# Side-chain replacements in a minibinder against a (p)ppGpp synthetase/hydrolase

A lysine set in a loop between an aspartate and a serine was the landmark of the site studied here, on a bifunctional (p)ppGpp synthetase/guanosine-3',5'-bis(diphosphate) 3'-pyrophosphohydrolase from Actinomycetota. All structures and binding effects described were computed, not measured in a laboratory.

Target sequence: MVSEDDLLARADEIAAREHHGQVDKSGAPYIDLLRRVAQRVAEHGGSVEQQAAALLHDVPDDSATTLDDLRAEGMPDTVVDLVAALTKVEGEGYDQAVSRAAADPLARLIKRSDLEEKSDPERLGRLSGPTRQHLETKYRRAFRVLEQAEEEVPV

Starting binder, 66 residues: MEKFDLDELWYIFKVFAHIFDKRELEILLRIVERNSKNSENREEYERLIRKVKRKIRYVESGDYDF

The two are predicted to dock like this:
């Protein structure tokens, strides 16, 4: 039985390894963004599994590491399934992926936490005007999708 | 010709693809496709090709992220 502290430490190790060298559009280390997302998940009452999934949720899209690799490295099925729910499937656009994640209350909490971190005005303010405006518009749409899903399928 | 191995191409994707524009991603795609033609790791190259193509679609459609 993996303790809650061991699970988070292991997920953090994997995420830090797989995102090593990666920066966000503002130039900050990408792993720092993921750690803030996981902390926000915890602040919203998310489980340890949801916090671990927050750390890992971009690994399949951004690296060679697959969902099966995460399982082989000791991530339980609950974590891997949440990561899968947050990973775009073939042919999905951003809005479609947000809609799919929003339909699952467990994944929705993670996606909301992710959007909250990415939409921080101070962080967005570091971007060029056109890029900032584009992301602001996109994230506003995503928040509307999350709000609608919460009304239809309350926690 | 251009001699990046698969691990180096994954690293370039990991670090840079998030911030590349469309032209830069198209250059990366051509390099990955060229290297895949003579490789024993065809399935792994095909996975990377699909991810680079997906990033291109995101740039084209405005689906890129922070």
């Amino acid at each position: 039985m993996v303790s809650e502290d061991d699970l988070l430490a292991r997920a953090d190790e994997i995420a830090a390894r797989e995102h090593h060298g990666q920066v966000d559009k503002s130039g900050a280390p990408y792993i720092d963004l993921l750690r803030r997302v996981a902390q926000r998940v915890a602040e919203h009452g998310g489980s340890v599994e949801q916090q671990a999934a927050a750390l890992l949720h971009d690994v399949p899209d951004d690296s060679a590491t697959t969902l099966d690799d995460l399982r082989a490295e000791g991530m339980p099925d609950t974590v891997v399934d949440l990561v899968a729910a947050l990973t775009k499937v073939e042919g999905e656009g951003y809005d479609q992926a947000v809609s799919r994640a929003a339909a699952d209350p467990l994944a929705r909490l993670i996606k909301r936490s992710d959007l909250e971190e990415k939409s921080d005005p101070e962080r967005l303010g570091r971007l060029s005007g056109p890029t900032r405006q584009h992301l602001e518009t996109k994230y506003r749409r995503a928040f509307r999708v999350l709000e609608q899903a919460e009304e239809e399928v309350p926690v | 010709m251009e001699k990046f191995d698969l691990d180096e191409l994954w690293y370039i994707f990991k670090v840079f693809a998030h911030i590349f524009d469309k032209r830069e991603l198209e250059i990366l795609l051509r390099i990955v496709e060229r290297n895949s033609k003579n490789s024993e790791n065809r399935e792994e190259y095909e996975r990377l090709i699909r991810k680079v193509k997906r990033k291109i679609r995101y740039v084209e459609s405005g689906d890129y992220d922070f």

The binder met the target through helix 1, the loop after it, helix 3 and a C-terminal tail that reached the landmark lysine, K25. Each mutant was built on and compared with the best design so far, termed the reference.

## F20M

Binder F20, in the loop after helix 1, had no lasting contact with the target. For F20M, the predicted binding verdict was neutral. Methionine also stayed clear of the target, which probably explained the indifference.

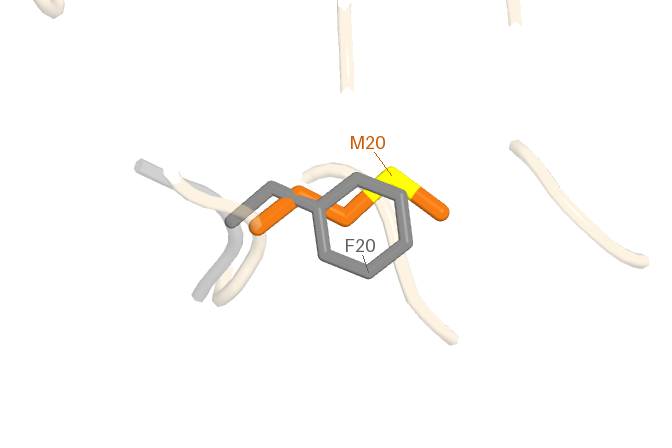
F20M, with no target residue near enough to draw; close-ups show old side chains in gray, new ones in orange and target residues in blue. These views use one predicted model apiece and draw its polar contacts as dashes; some don't hold up in repeat predictions, and the text doesn't count them.

## Y64F + D65F

In the tail, Y64 lay against target K25, H134 and L135, while D65 formed a salt bridge with target K118 and a hydrogen bond with Y139. With Y64F + D65F, the binder was expected to bind less tightly. No reliable binding mode emerged. Losing the aspartate's polar pairings was a plausible cause, although neither replacement was tested alone.

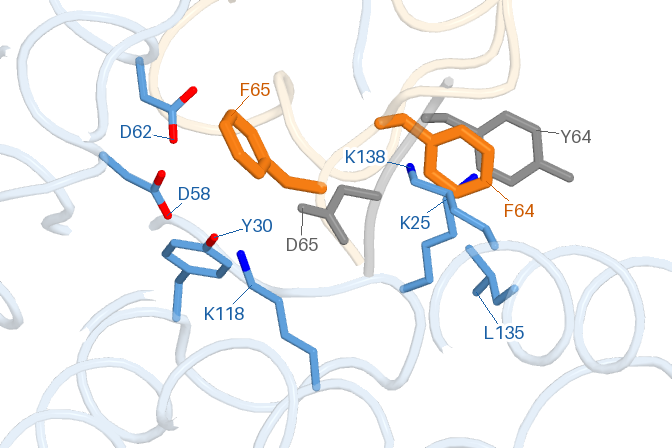
Y64F + D65F, with target K25, K118, L135 and K138.

## Y11L

Y11, in helix 1, only grazed target H20. The prediction for Y11L was that binding would be untouched. Leucine made no persistent contact, suggesting that the ring had contributed little.

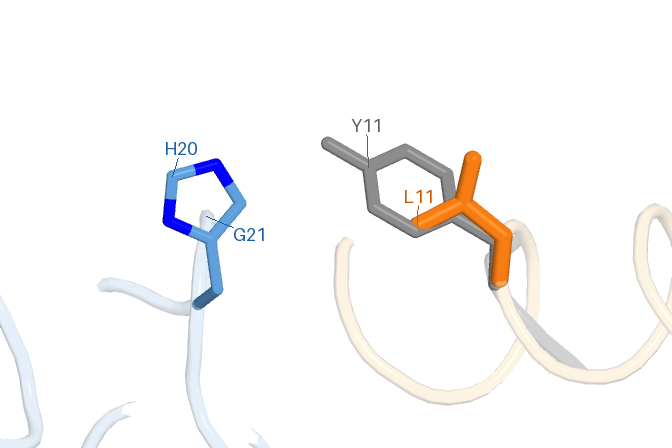
Y11L, with target H20 and G21.

## F66E

The terminal F66 nestled among target D24, S26, K118, R123, L124, L127 and L135. Predicted binding under F66E was impaired, and the mutant could not be placed with confidence. A carboxylate was presumably ill suited to the leucine-lined surface, despite the basic residues nearby.

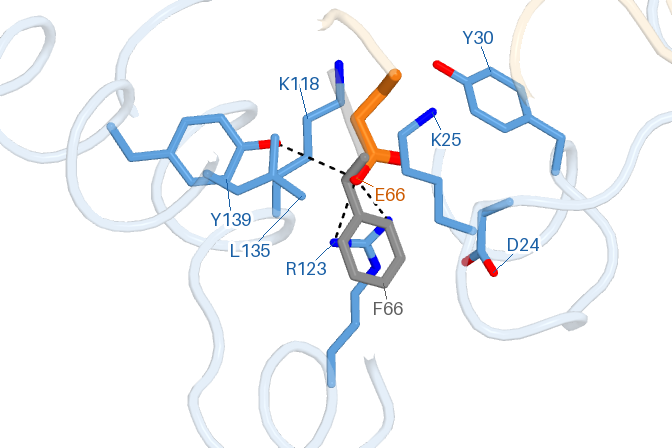
F66E, with target D24, K25, K118, R123, L135 and Y139.

## Y58Q + Y64K

Y58, in helix 3, touched and hydrogen-bonded to target K88, and Y64 rested on target K25, H134 and L135. Y58Q + Y64K was flagged as probably far looser than the reference. Its position on the target was uncertain. A lysine near target K25 and K138 may have been repelled, but the two replacements could not be separated.

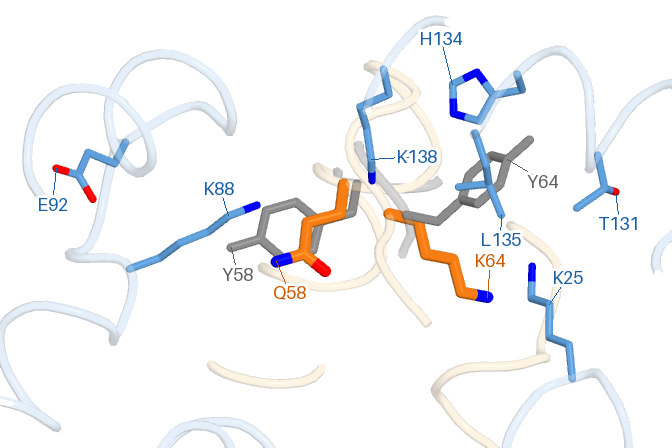
Y58Q + Y64K, with target K25, K88, H134, L135 and K138.

## D63F

D63, in the tail, lay against target Y94 and hydrogen-bonded to its backbone. Relative to the reference, D63F made the predicted interaction far weaker. No dependable complex was obtained, perhaps because a bulky nonpolar ring did not fit where a short polar group had sat.

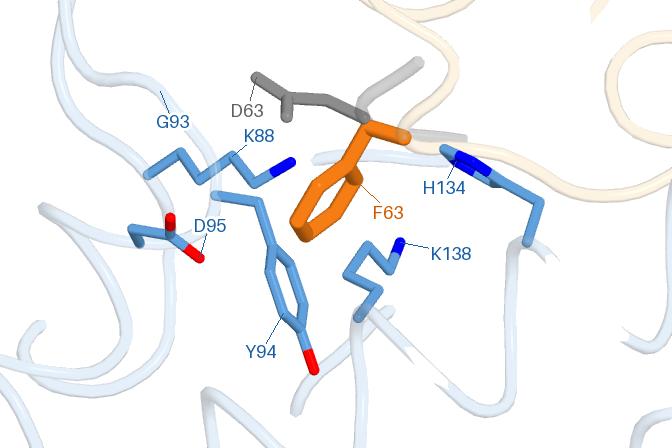
D63F laid onto the earlier design's pose, with target K88, Y94 and K138.

## Y64W

The ring of Y64 covered target K25, H134 and L135. For Y64W, the computed verdict was favorable, and this mutant became the reference. Tryptophan kept those contacts, reached target T131 and hydrogen-bonded to H134; its larger ring probably filled the helical surface better. Elsewhere, binder D63 gained a salt bridge to target R141 but lost its bond to the Y94 backbone.

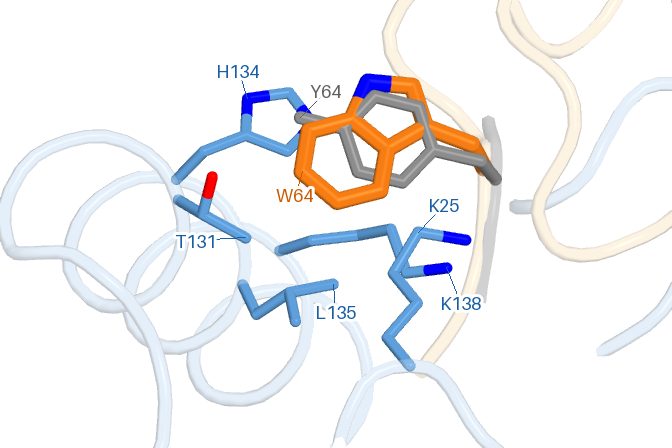
Y64W, with target K25, T131, H134, L135 and K138.

## F13L + R57K

F13, in helix 1, leaned on target D62, and R57, in helix 3, formed a salt bridge with target E90. With F13L + R57K, the binder was expected to bind less tightly. Neither new residue held a steady contact. Both side chains may have lacked the necessary reach, and either could have been responsible.

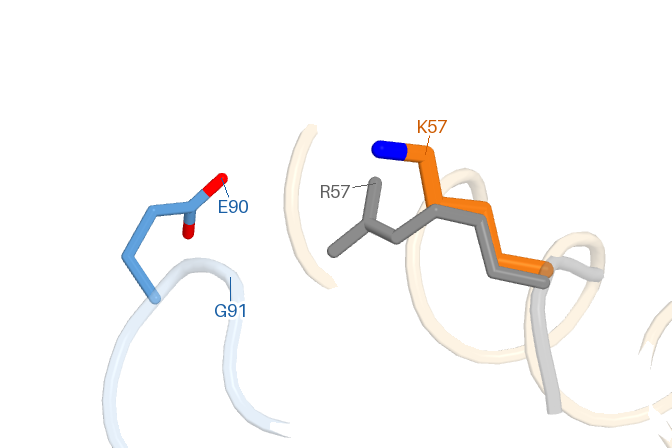
R57K, with target E90 and G91.

## H18R

H18, just beyond helix 1, touched target Q22 and hydrogen-bonded to the V23 backbone. H18R was predicted to leave binding essentially untouched, and was not retained. Arginine instead engaged target Y30 and formed salt bridges with D58 and D62. Losses elsewhere, including the bridge from binder D63 to target R141, may have offset these gains.

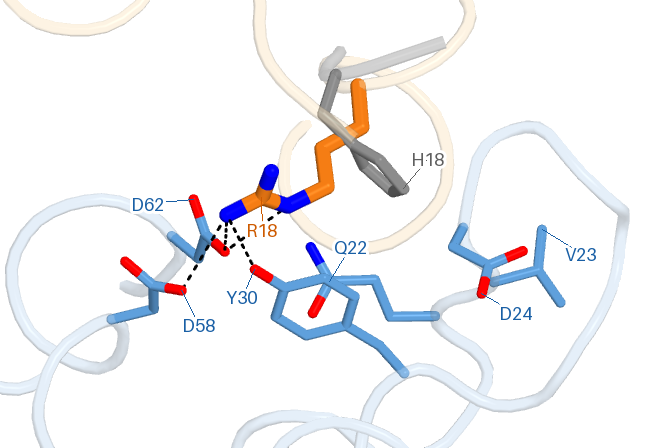
H18R, with target Q22, V23, Y30, D58 and D62.

## E44R + R50L

In helix 3, E44 had no regular target partner and R50 merely brushed target E90. Modelled binding under E44R + R50L was impaired. Neither new side chain engaged the target, so direct contacts did not explain the result, although binder D63 and D65 lost salt bridges to target R141 and K138, respectively.

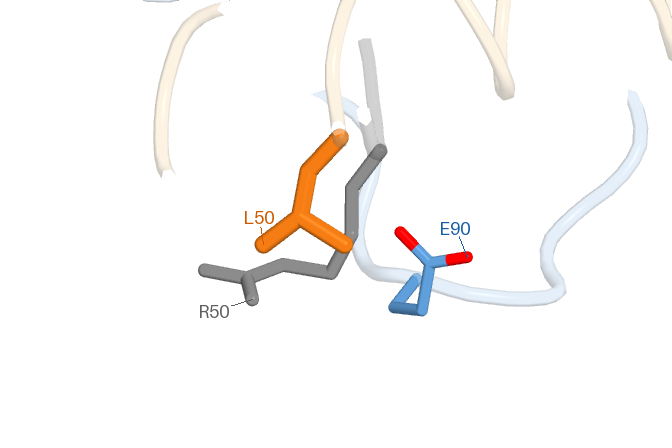
R50L, with target E90.

## F66A

F66 lay against target L124, L127, L135 and their polar neighbors, and shared a backbone hydrogen bond with target K25. F66A was flagged as probably indistinguishable from the reference. Alanine kept that bond and the L135 contact, and its backbone bonded to target R123. Main-chain anchoring apparently sufficed without the ring.

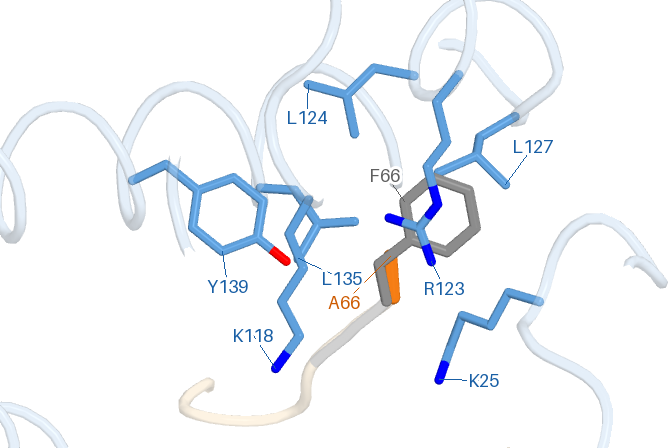
F66A, with target K25, R123, L124, L127 and L135.

## D63E + W64T

D63 touched target Y94 and paired with R141, while W64 spanned target K25, T131, H134 and L135. Relative to the reference, D63E + W64T made the computed interaction far weaker. The binder found no convincing placement. Removing the large ring was a likely cause, but the longer acid may also have contributed.

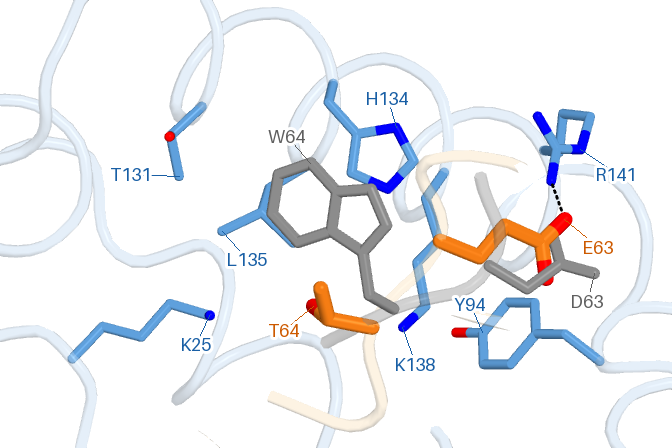
D63E + W64T, with target K25, Y94, H134, L135 and R141.

## F13K

F13 rested against target D62. For F13K, the predicted verdict was strongly unfavorable, and no trustworthy pose remained. Although lysine might have paired with the acid, the position seemed to need the ring's broad nonpolar face more than a complementary charge.

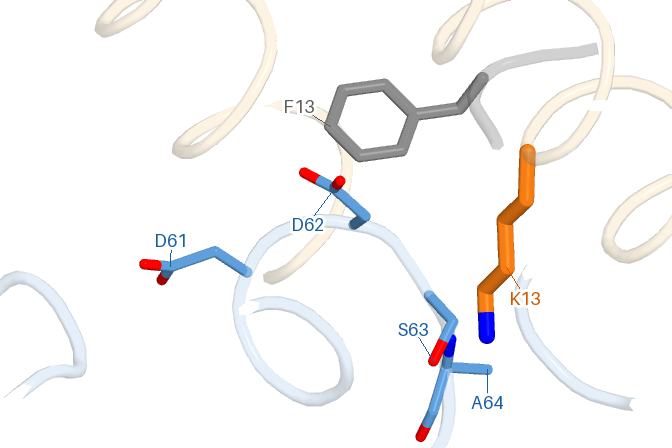
F13K laid onto the earlier design's pose, with target D61, D62, S63 and A64.

## E44Q + F66M

E44 stood clear of the target, whereas F66 occupied its leucine-lined patch. With E44Q + F66M, the binder was expected to bind about as tightly, and the reference was kept. Glutamine skimmed target A64, and methionine retained contact with target D24, R123, L127 and L135, consistent with a tolerance for nonpolar side chains of different sizes.

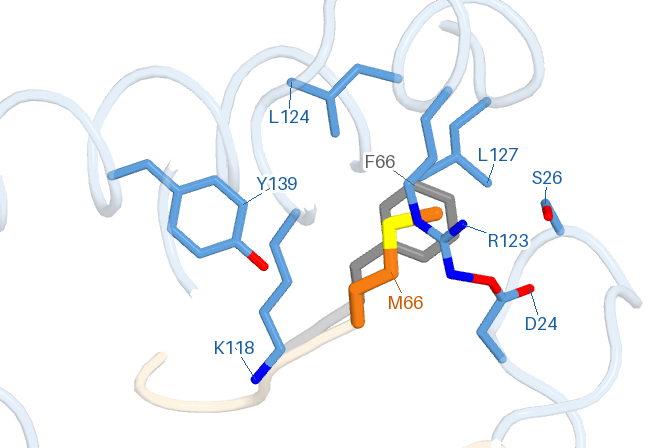
F66M, with target D24, R123, L124 and L127.

## R50N

R50 made only glancing contact with target E90. With R50N in place, modelled binding was largely unaffected. Asparagine was equally peripheral, and although binder R57 lost its salt bridge to target E90, that pairing appeared dispensable here.

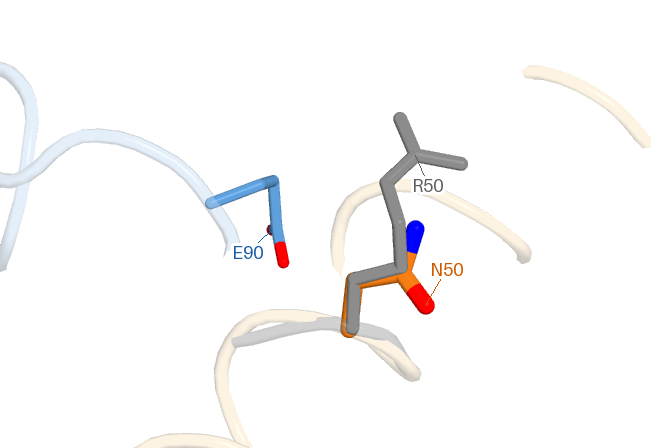
R50N, with target E90.

## H18R + Y58E

H18 contacted target Q22 and V23, while Y58 lay against target K88 and G93 and bonded to the E92 backbone. Predicted binding under H18R + Y58E was greatly improved, and the mutant became the reference. R18 again engaged target Y30, D58 and D62, and E58 formed a salt bridge with target K88. Each new charge thus met an opposite one. Since H18R alone had been neutral, the gain probably arose from Y58E or from the combination.

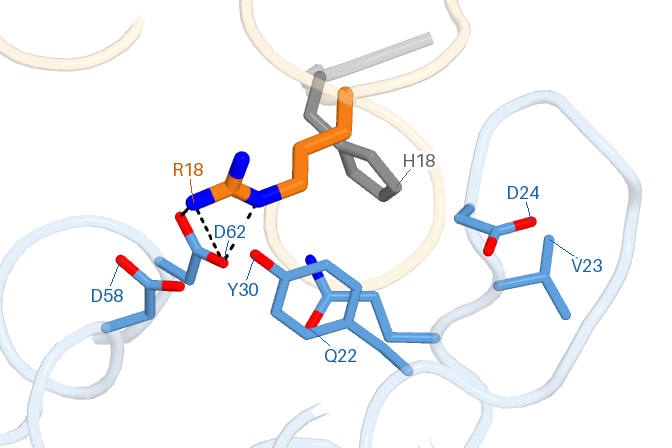
H18R, with target Q22, V23, Y30, D58 and D62.

## V15L

V15, in helix 1, sat against target G21. V15L was flagged as probably tighter than the reference, which it replaced. Leucine kept the same partner, while binder K14 gained contacts with target H20 and Q22, and binder A17 met target D62. The longer side chain may have reseated the helix, although binder W64 lost contact with target H134.

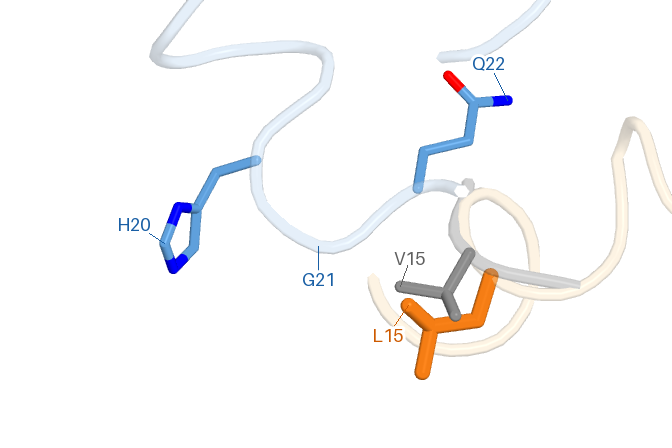
V15L, with target H20, G21 and Q22.

## F66H

F66 still lay among target D24, K25, S26, R123 and the leucines. Relative to the reference, F66H made the predicted interaction weaker. Histidine added a hydrogen bond to target R123 but no longer touched S26 or L124. As with glutamate, polarity was the likelier problem, since the much smaller alanine had been tolerated.

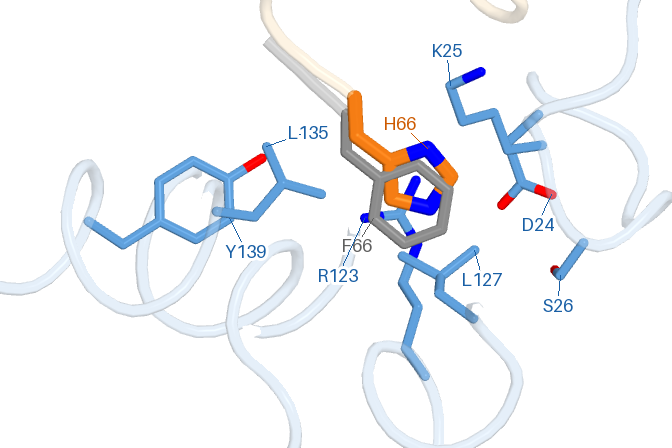
F66H, with target D24, S26, R123, L127 and L135.

## A17V

A17, in helix 1, abutted target D62. For A17V, the computed verdict was unfavorable. Valine kept the contact, but binder K55 lost its salt bridge to the same aspartate. The branched side chain may have crowded it or suited the helix less well.

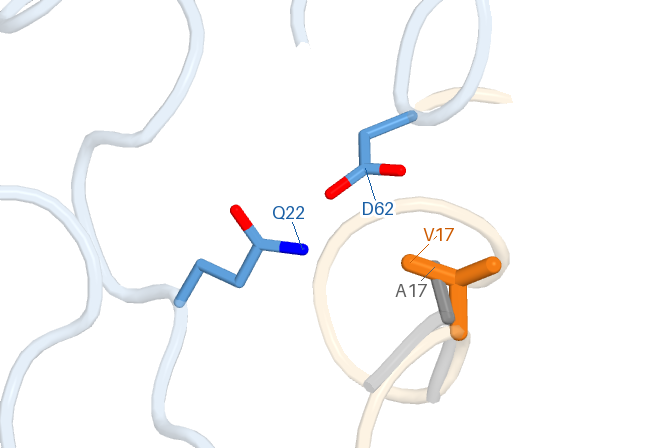
A17V, with target Q22 and D62.

## The resulting design and the target's preferences

The best design carried V15L + H18R + Y58E + Y64W. It was predicted to bind far better than the starting binder, with a confidently modelled interface.

Final sequence: MEKFDLDELWYIFKLFARIFDKRELEILLRIVERNSKNSENREEYERLIRKVKRKIREVESGDWDF

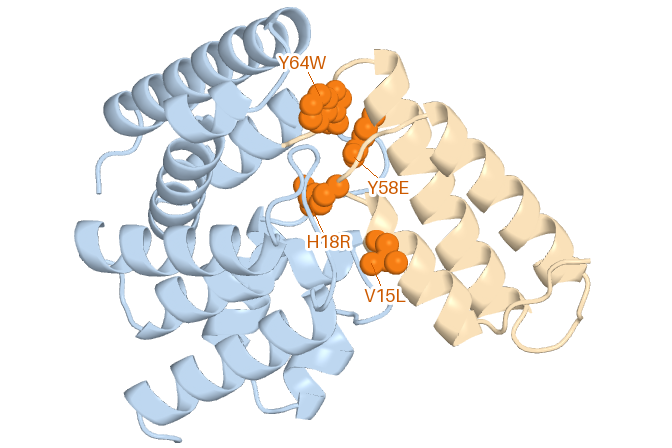
The final complex, with the target in pale blue, the binder in pale orange and the side chains that differ from the start as orange spheres.

In the binder's tail, the predictions favored tryptophan at 64, against target K25, T131 and L135, flanked by aspartates at 63 and 65 facing target K88, Y94 and K118. Position 66 accepted small or large nonpolar side chains, but glutamate and histidine were disfavored. In helix 1, the models favored phenylalanine at 13 and alanine at 17 beside target D62, and leucine at 15 over target G21.

Charges were favored in combination: binder R18 toward target D58 and D62, together with binder E58 toward target K88. Binder positions 11 and 20 tolerated the replacements tried, as did 50 when changed alone. The clearest features to avoid were lysine at 13, phenylalanine at 63 and the paired replacements that removed the aromatic ring at 64.